Q: What is the target, and where is the site?

A: It is a DUF3269 domain-containing protein from Staphylococcus, possibly a single domain of it. The site spans several strands and nearby loops, mixing acidic and hydrophobic side chains.

Q: Here is the target sequence: MNEEINHYYLFTSESERVFRVTELGDGEFYVENLAGQHYWNVDSKMMTPNALNKFKSNHNLYLEEELNSQATIFDL

The starting binder is an antibody Fv, its heavy (HC) and light (LC) chains each numbered sequentially: VH: QITLKESGPTLVKPTQTLTLTCTFSGFSLSDGIVLISWIRQPPGKALEWLALIISEHSSFNNPSLKSRLTVTKDTSKNQVVLTMTNMDPVDTATYYCARRLRGPRLPYWGQGTLVTVSS VL: DIQMTQSPSSLSTSVGDRVTITCRASQGISKKLAWYQQKPGKAPKLLIYEASNLQSGVASRFSGSGSGTDFTFTISSLQPEDVATYFCQQSTYGTMTFGQGTKLEIK

Predicted complex (target, then binder):
Amino acid sequence: MNEEINHYYLFTSESERVFRVTELGDGEFYVENLAGQHYWNVDSKMMTPNALNKFKSNHNLYLEEELNSQATIFDL
Amino acid sequence: QITLKESGPTLVKPTQTLTLTCTFSGFSLSDGIVLISWIRQPPGKALEWLALIISEHSSFNNPSLKSRLTVTKDTSKNQVVLTMTNMDPVDTATYYCARRLRGPRLPYWGQGTLVTVSS
Amino acid sequence: DIQMTQSPSSLSTSVGDRVTITCRASQGISKKLAWYQQKPGKAPKLLIYEASNLQSGVASRFSGSGSGTDFTFTISSLQPEDVATYFCQQSTYGTMTFGQGTKLEIK
């Protein structure tokens, strides 16, 4: 059973890494602003799955694999 | 073997700033995402959670104490540091650092250090 | 802020007896509850996590149950080395709250 804490990153459409998401487990996510407060005006905070999904959508943020899939489509 | 150890002064005067260091063996802060909590226990009383340090740049502090607490993670020194300002005799407690795992649990604790706040 | 109320505050019983300790959360916490044992002068030891999962290396006489707000910790047959204070802990939305503890003694 995996007991380790996992994290991943959120990117802009220009592939800029702007947030780190730490999975605390059981629907708890800590979202840390890496890009500086003035750019996103978002304090690092805890989010639910629904809040995280809305956050991604409202700010046009992507997982790394989502950006890679877009690039792969054009390269084929 | 994973161990944690708290170190720092055992006696501070009221209004002084407390600085405690947590050191580790058996793992490194650079080996992935390591979550460390600070917890205290006044003599004969319940445990009180102080903070969860997530990265060098971010921690989640107990709201009742957040203005007094600064927690930093120094990956190069393999250390976590707690700083607590304006100490008062009610802050007399045994202070622990502990490693948090998924399933909101603390399976690894330091031995604790008693900090007495008196004139 | 979620408060944990633990019952009883102390308990005195005999070797071999079944021990039951309860925790109540002030609001629903699903199964996000752990149980710890603490002996004088020592750090807490994790026994049970996620309400009912036995931590590795912990004796099978210890068990936990519950969900939501009401949780139970059981020692099926008390041993002399089980004299300690026992307490619950919840963690929801990044914070942790601990029960005040139950001091367990042998008659």

How are variants judged?

A: Structures and outcomes alike come from computational prediction, with nothing measured in a lab. Each variant is compared with the parent sequence, the best design up to that point.

Q: HC Ile33, in CDR-H1, rests against target Ile5 and His7. Is isoleucine 33 to leucine tolerated without loss of affinity?

A: Yes, predicted affinity is about unchanged. Leucine keeps both contacts and reaches target Thr22 to no clear benefit, so the parent sequence stays.

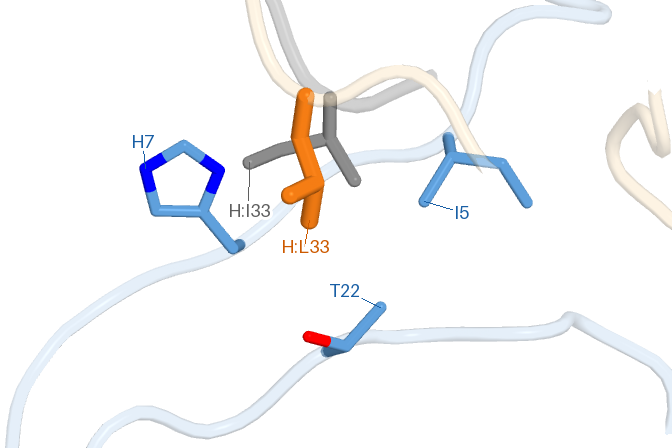
HC isoleucine 33 (gray) to leucine (orange), with target Ile5, His7 and Thr22 in blue. Each close-up shows one of several predicted models, with close polar atoms joined by dashes; the text counts only contacts that most of the models share.

Q: The backbone of LC Tyr93, in CDR-L3, hydrogen-bonds to target Glu28. How does tyrosine 93 to asparagine sort: stronger, weaker or no change?

A: Essentially no change is predicted. The bond survives, probably because it needs no particular side chain.

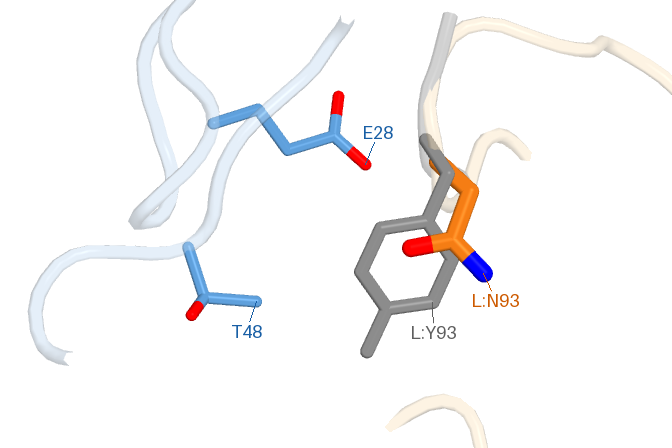
LC tyrosine 93 to asparagine, with target Glu28 and Thr48.

Q: Neighboring LC Thr92 only grazes target Glu28. Does threonine 92 to asparagine make a stronger binder?

A: No, it is predicted to bind about as well. Asparagine is just as peripheral, which likely explains the indifference.

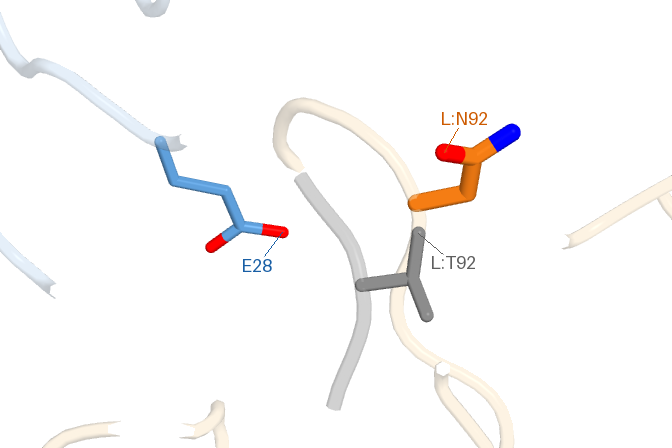
LC threonine 92 to asparagine, with target Glu28.

Q: HC Ile54, in CDR-H2, lies against target Thr22 and Tyr30. Is isoleucine 54 to aspartate tolerated?

A: No, predicted affinity falls sharply. The binder cannot be placed reliably, so its new contacts are unknown. Burying a charge where a hydrophobic side chain sat is probably costly, especially near acidic target Glu32.

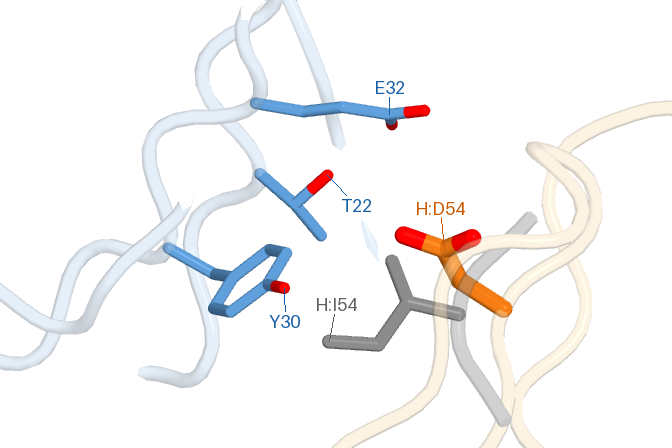
HC isoleucine 54 to aspartate, laid onto the parent's pose, with target Thr22, Tyr30 and Glu32.

Q: HC Arg100, in CDR-H3, forms a salt bridge with target Glu28. Is arginine 100 to phenylalanine stronger, weaker or the same?

A: Stronger in the prediction, and it joins the parent sequence. The ring settles against target Ile5 and Leu24. LC Lys32 and Tyr93 also gain packing against target Glu28, and the tyrosine reaches target Met46. Covering hydrophobic surface seems worth more than this salt bridge, perhaps because LC Lys32 already pairs with that glutamate.

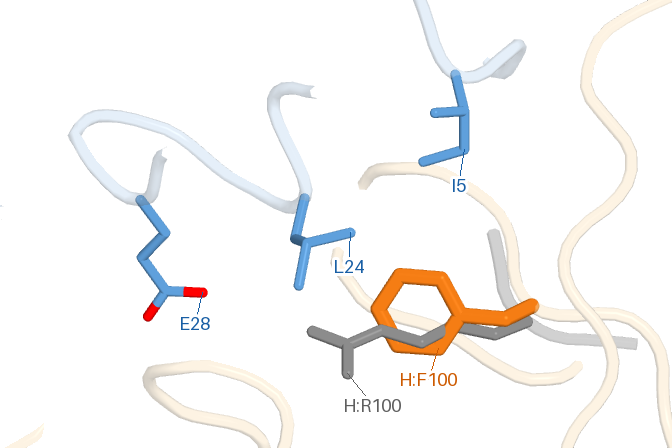
HC arginine 100 to phenylalanine, with target Ile5, Leu24 and Glu28.

Q: HC Ser58, in CDR-H2, touches target Tyr30 and hydrogen-bonds to it. Is the serine 58 to leucine variant a stronger binder?

A: No, it is predicted to be far weaker, with no dependable binding arrangement. Leucine lacks the hydroxyl and may be too bulky here.

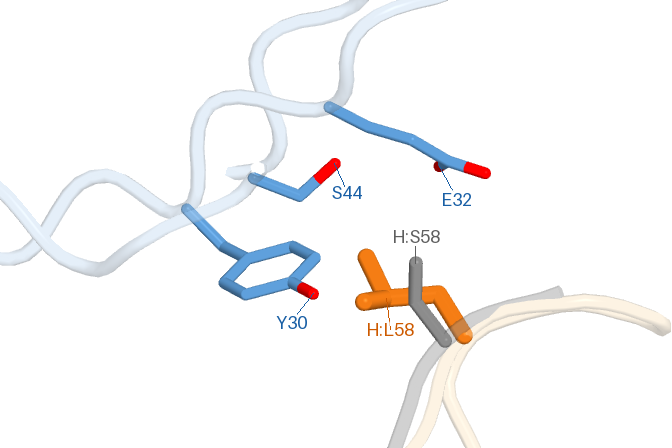
HC serine 58 to leucine, laid onto the parent's pose, with target Tyr30, Glu32 and Ser44.

Q: Besides its backbone bond, LC Tyr93 now leans on target Glu28, Met46 and Thr48. Does affinity survive tyrosine 93 to aspartate?

A: No, modelled affinity drops. The bond stays, but the packing goes and a negative charge sits near target Glu28. Both plausibly hurt.

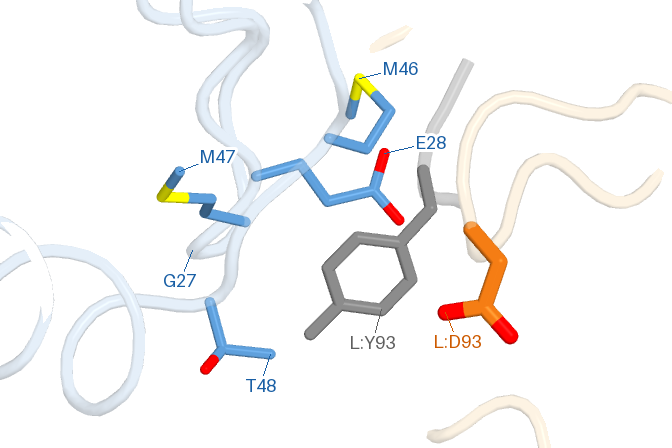
LC tyrosine 93 to aspartate, with target Glu28, Met46 and Thr48.

Q: HC Leu101, in CDR-H3, contacts target Glu3. Where does leucine 101 to glutamine fall: stronger, weaker or unchanged?

A: About unchanged in predicted binding, so leucine stays. Glutamine only brushes that glutamate, and HC Arg102 loses its backbone hydrogen bond to it. HC Ile54 gains contact with target Thr22, which may compensate.

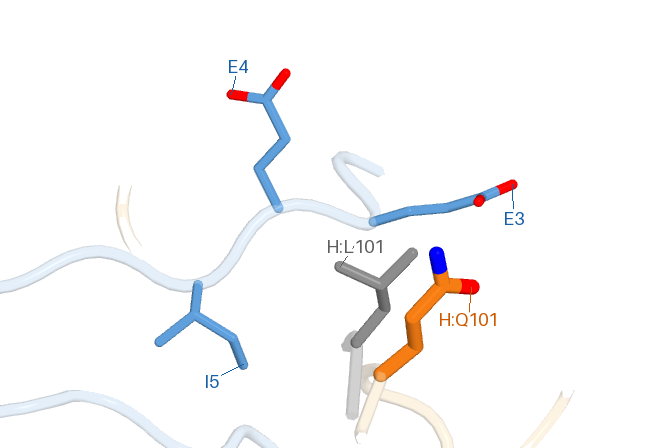
HC leucine 101 to glutamine, with target Glu3, Glu4 and Ile5.

Q: HC Ile33 currently touches target Ile5, Asn6 and His7. Does isoleucine 33 to leucine strengthen binding in this parent sequence?

A: Yes, predicted binding is stronger, and the change is carried forward. Leucine lies against target His7, Arg20 and Thr22. HC Phe60 gains contact with target Leu24, while LC Tyr93 leaves target Thr48. The same change was neutral before HC Phe100 arrived, so that ring may seat the binder in a way that suits leucine.

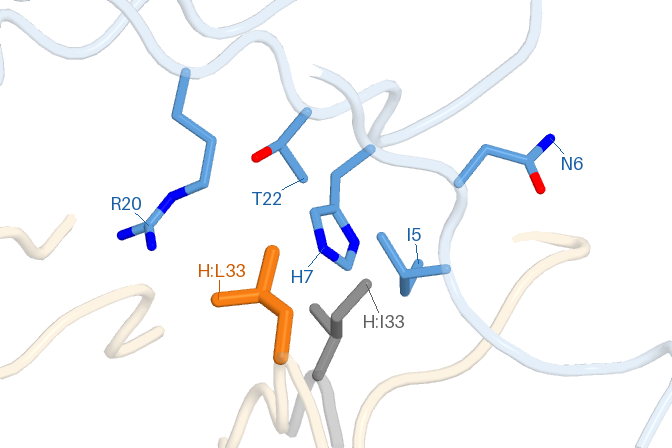
HC isoleucine 33 to leucine, with target Ile5, Asn6, His7, Arg20 and Thr22.

Q: LC Tyr93 retains its backbone bond and its packing against target Glu28 and Met46. Is tyrosine 93 to asparagine tolerated here?

A: No, computed affinity falls. Asparagine keeps only the backbone bond. HC Phe60 also leaves target Leu24, and LC Lys32 loses a hydrogen bond to target Asp26. Unlike in the starting design, the ring has packing to lose, which probably explains the difference.

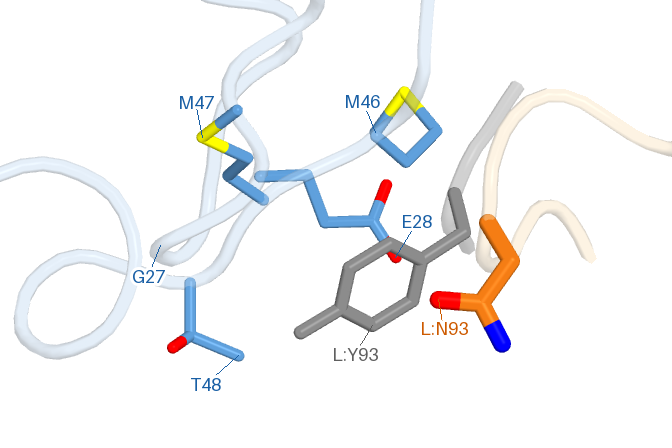
LC tyrosine 93 to asparagine, with target Glu28, Met46 and Thr48.

Q: LC Lys32, in CDR-L1, lies along target Asp26 and Glu28, hydrogen-bonding to the former's backbone and forming a salt bridge with the latter. Is lysine 32 to tyrosine stronger?

A: No, it is predicted to be much weaker. Tyrosine touches target Gly25 and Asp26 but makes neither polar link. The LC Tyr93 backbone bond moves from target Glu28 to Asp26, which HC Pro104 now touches too, and HC Phe60 loses target Leu24. The lysine likely holds the binder in register on this acidic stretch.

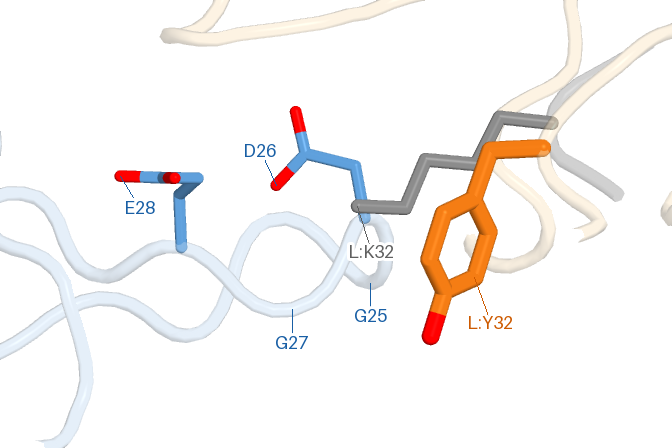
LC lysine 32 to tyrosine, with target Gly25, Asp26 and Glu28.

Q: HC Arg105, in CDR-H3, makes a salt bridge with target Glu3. Is arginine 105 to tyrosine tolerated?

A: No, the predicted loss of affinity is large, and the binder's placement becomes uncertain. The likely cause is that neutral tyrosine cannot replace the charge pairing.

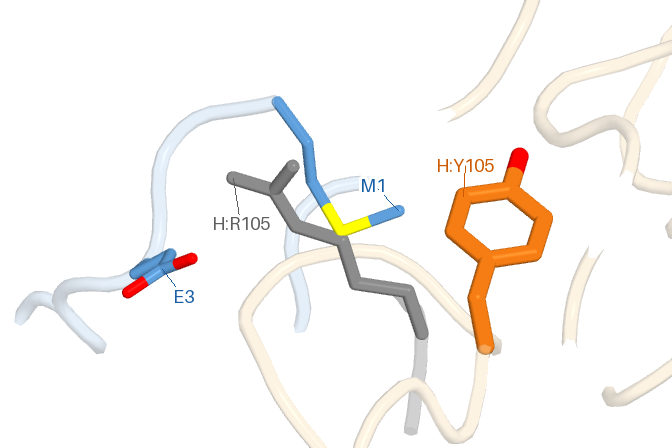
HC arginine 105 to tyrosine, with target Met1 and Glu3.

Q: LC Met96, in CDR-L3, has no consistent contact with the target. Does methionine 96 to serine count as stronger, weaker or no change?

A: Stronger, by prediction, and it enters the parent sequence. Serine makes no lasting contact either, so the contacts do not explain the gain.

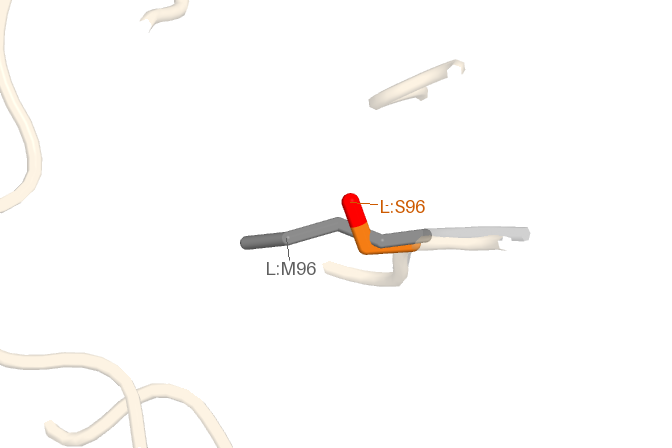
LC methionine 96 to serine, with no target residue near enough to draw.

Q: HC Leu101 now rests on both target Glu3 and Glu4. Does leucine 101 to glutamine give a stronger binder in this setting?

A: No, modelled binding is far weaker. Glutamine keeps only target Glu4. HC Arg102 shifts its backbone bond from target Glu3 to Glu4, and loses both its packing on Glu3 and its hydrogen bond to the target Asn2 backbone. The Glu3 bond also broke when this change was neutral, so the wider disruption may be what matters.

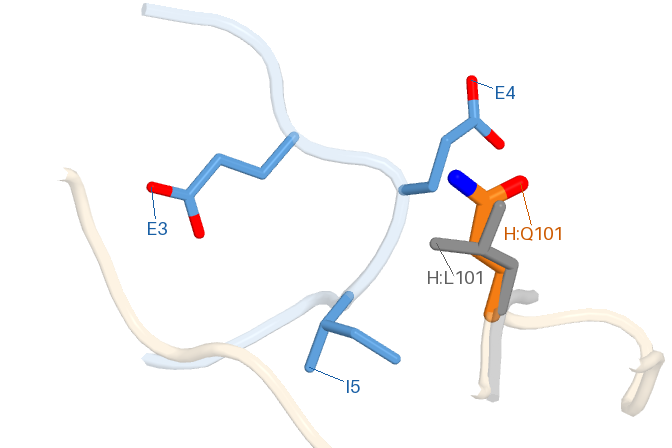
HC leucine 101 to glutamine, with target Glu3, Glu4 and Ile5.

Q: LC Tyr93 still bonds to target Glu28 and sits against it and Met46. Is tyrosine 93 to glycine tolerated?

A: No, expected affinity declines. The backbone bond persists without the packing, and LC Lys32 loses its contact with target Gly25 and its bond to Asp26. LC Ser30 gains a hydrogen bond to that aspartate, apparently too little to make up for the ring.

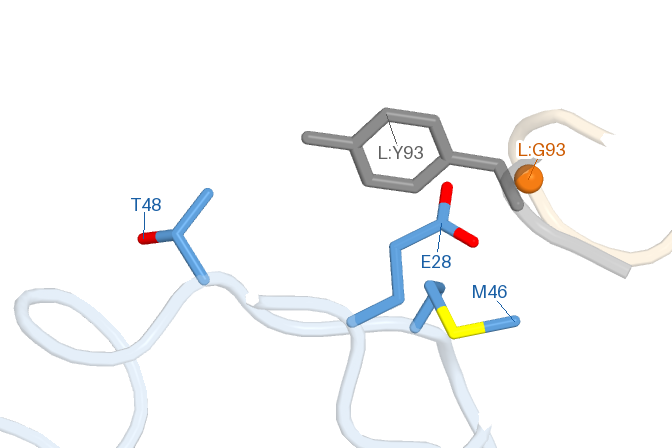
LC tyrosine 93 to glycine, with target Glu28, Met46 and Thr48.

Q: Which design is best overall?

A: The one combining HC arginine 100 to phenylalanine, HC isoleucine 33 to leucine and LC methionine 96 to serine. It is predicted to be far better than the start, with a confidently modelled interface.

Its sequence is: VH: QITLKESGPTLVKPTQTLTLTCTFSGFSLSDGLVLISWIRQPPGKALEWLALIISEHSSFNNPSLKSRLTVTKDTSKNQVVLTMTNMDPVDTATYYCARFLRGPRLPYWGQGTLVTVSS VL: DIQMTQSPSSLSTSVGDRVTITCRASQGISKKLAWYQQKPGKAPKLLIYEASNLQSGVASRFSGSGSGTDFTFTISSLQPEDVATYFCQQSTYGTSTFGQGTKLEIK

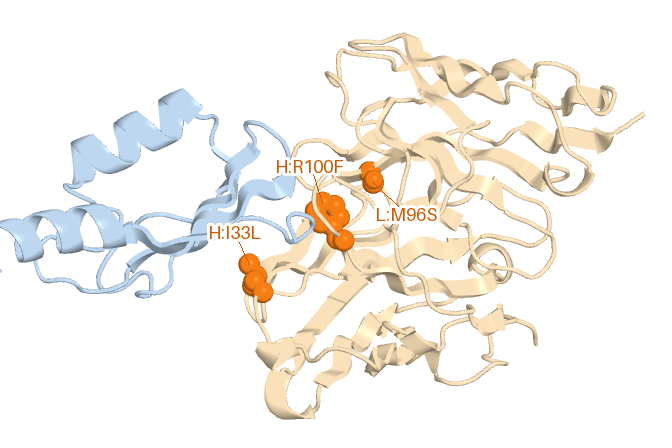
The final complex, with the target pale blue, the binder pale orange and side chains that differ from the start as orange spheres.

Q: What does this target want from a binder?

A: The predictions favor hydrophobic packing flanked by positive charges. HC Phe100 covers target Ile5 and Leu24, and with it present, leucine is preferred at HC 33. HC Ile54 lies on target Leu24 and Tyr30, while small, polar HC Ser58 hydrogen-bonds to that tyrosine. For charge, they favor LC Lys32 against target Glu28 and HC Arg105 against target Glu3.

In the later designs they also favor tyrosine at LC 93 for its packing, leucine at HC 101 beside the target's N-terminal loop and, for unclear reasons, serine at LC 96. They argue against aspartate at HC 54 or LC 93, a bulky hydrophobic residue at HC 58, and trading either flanking charge for tyrosine. They also suggest that a change which is neutral in one parent sequence can help or hurt in another.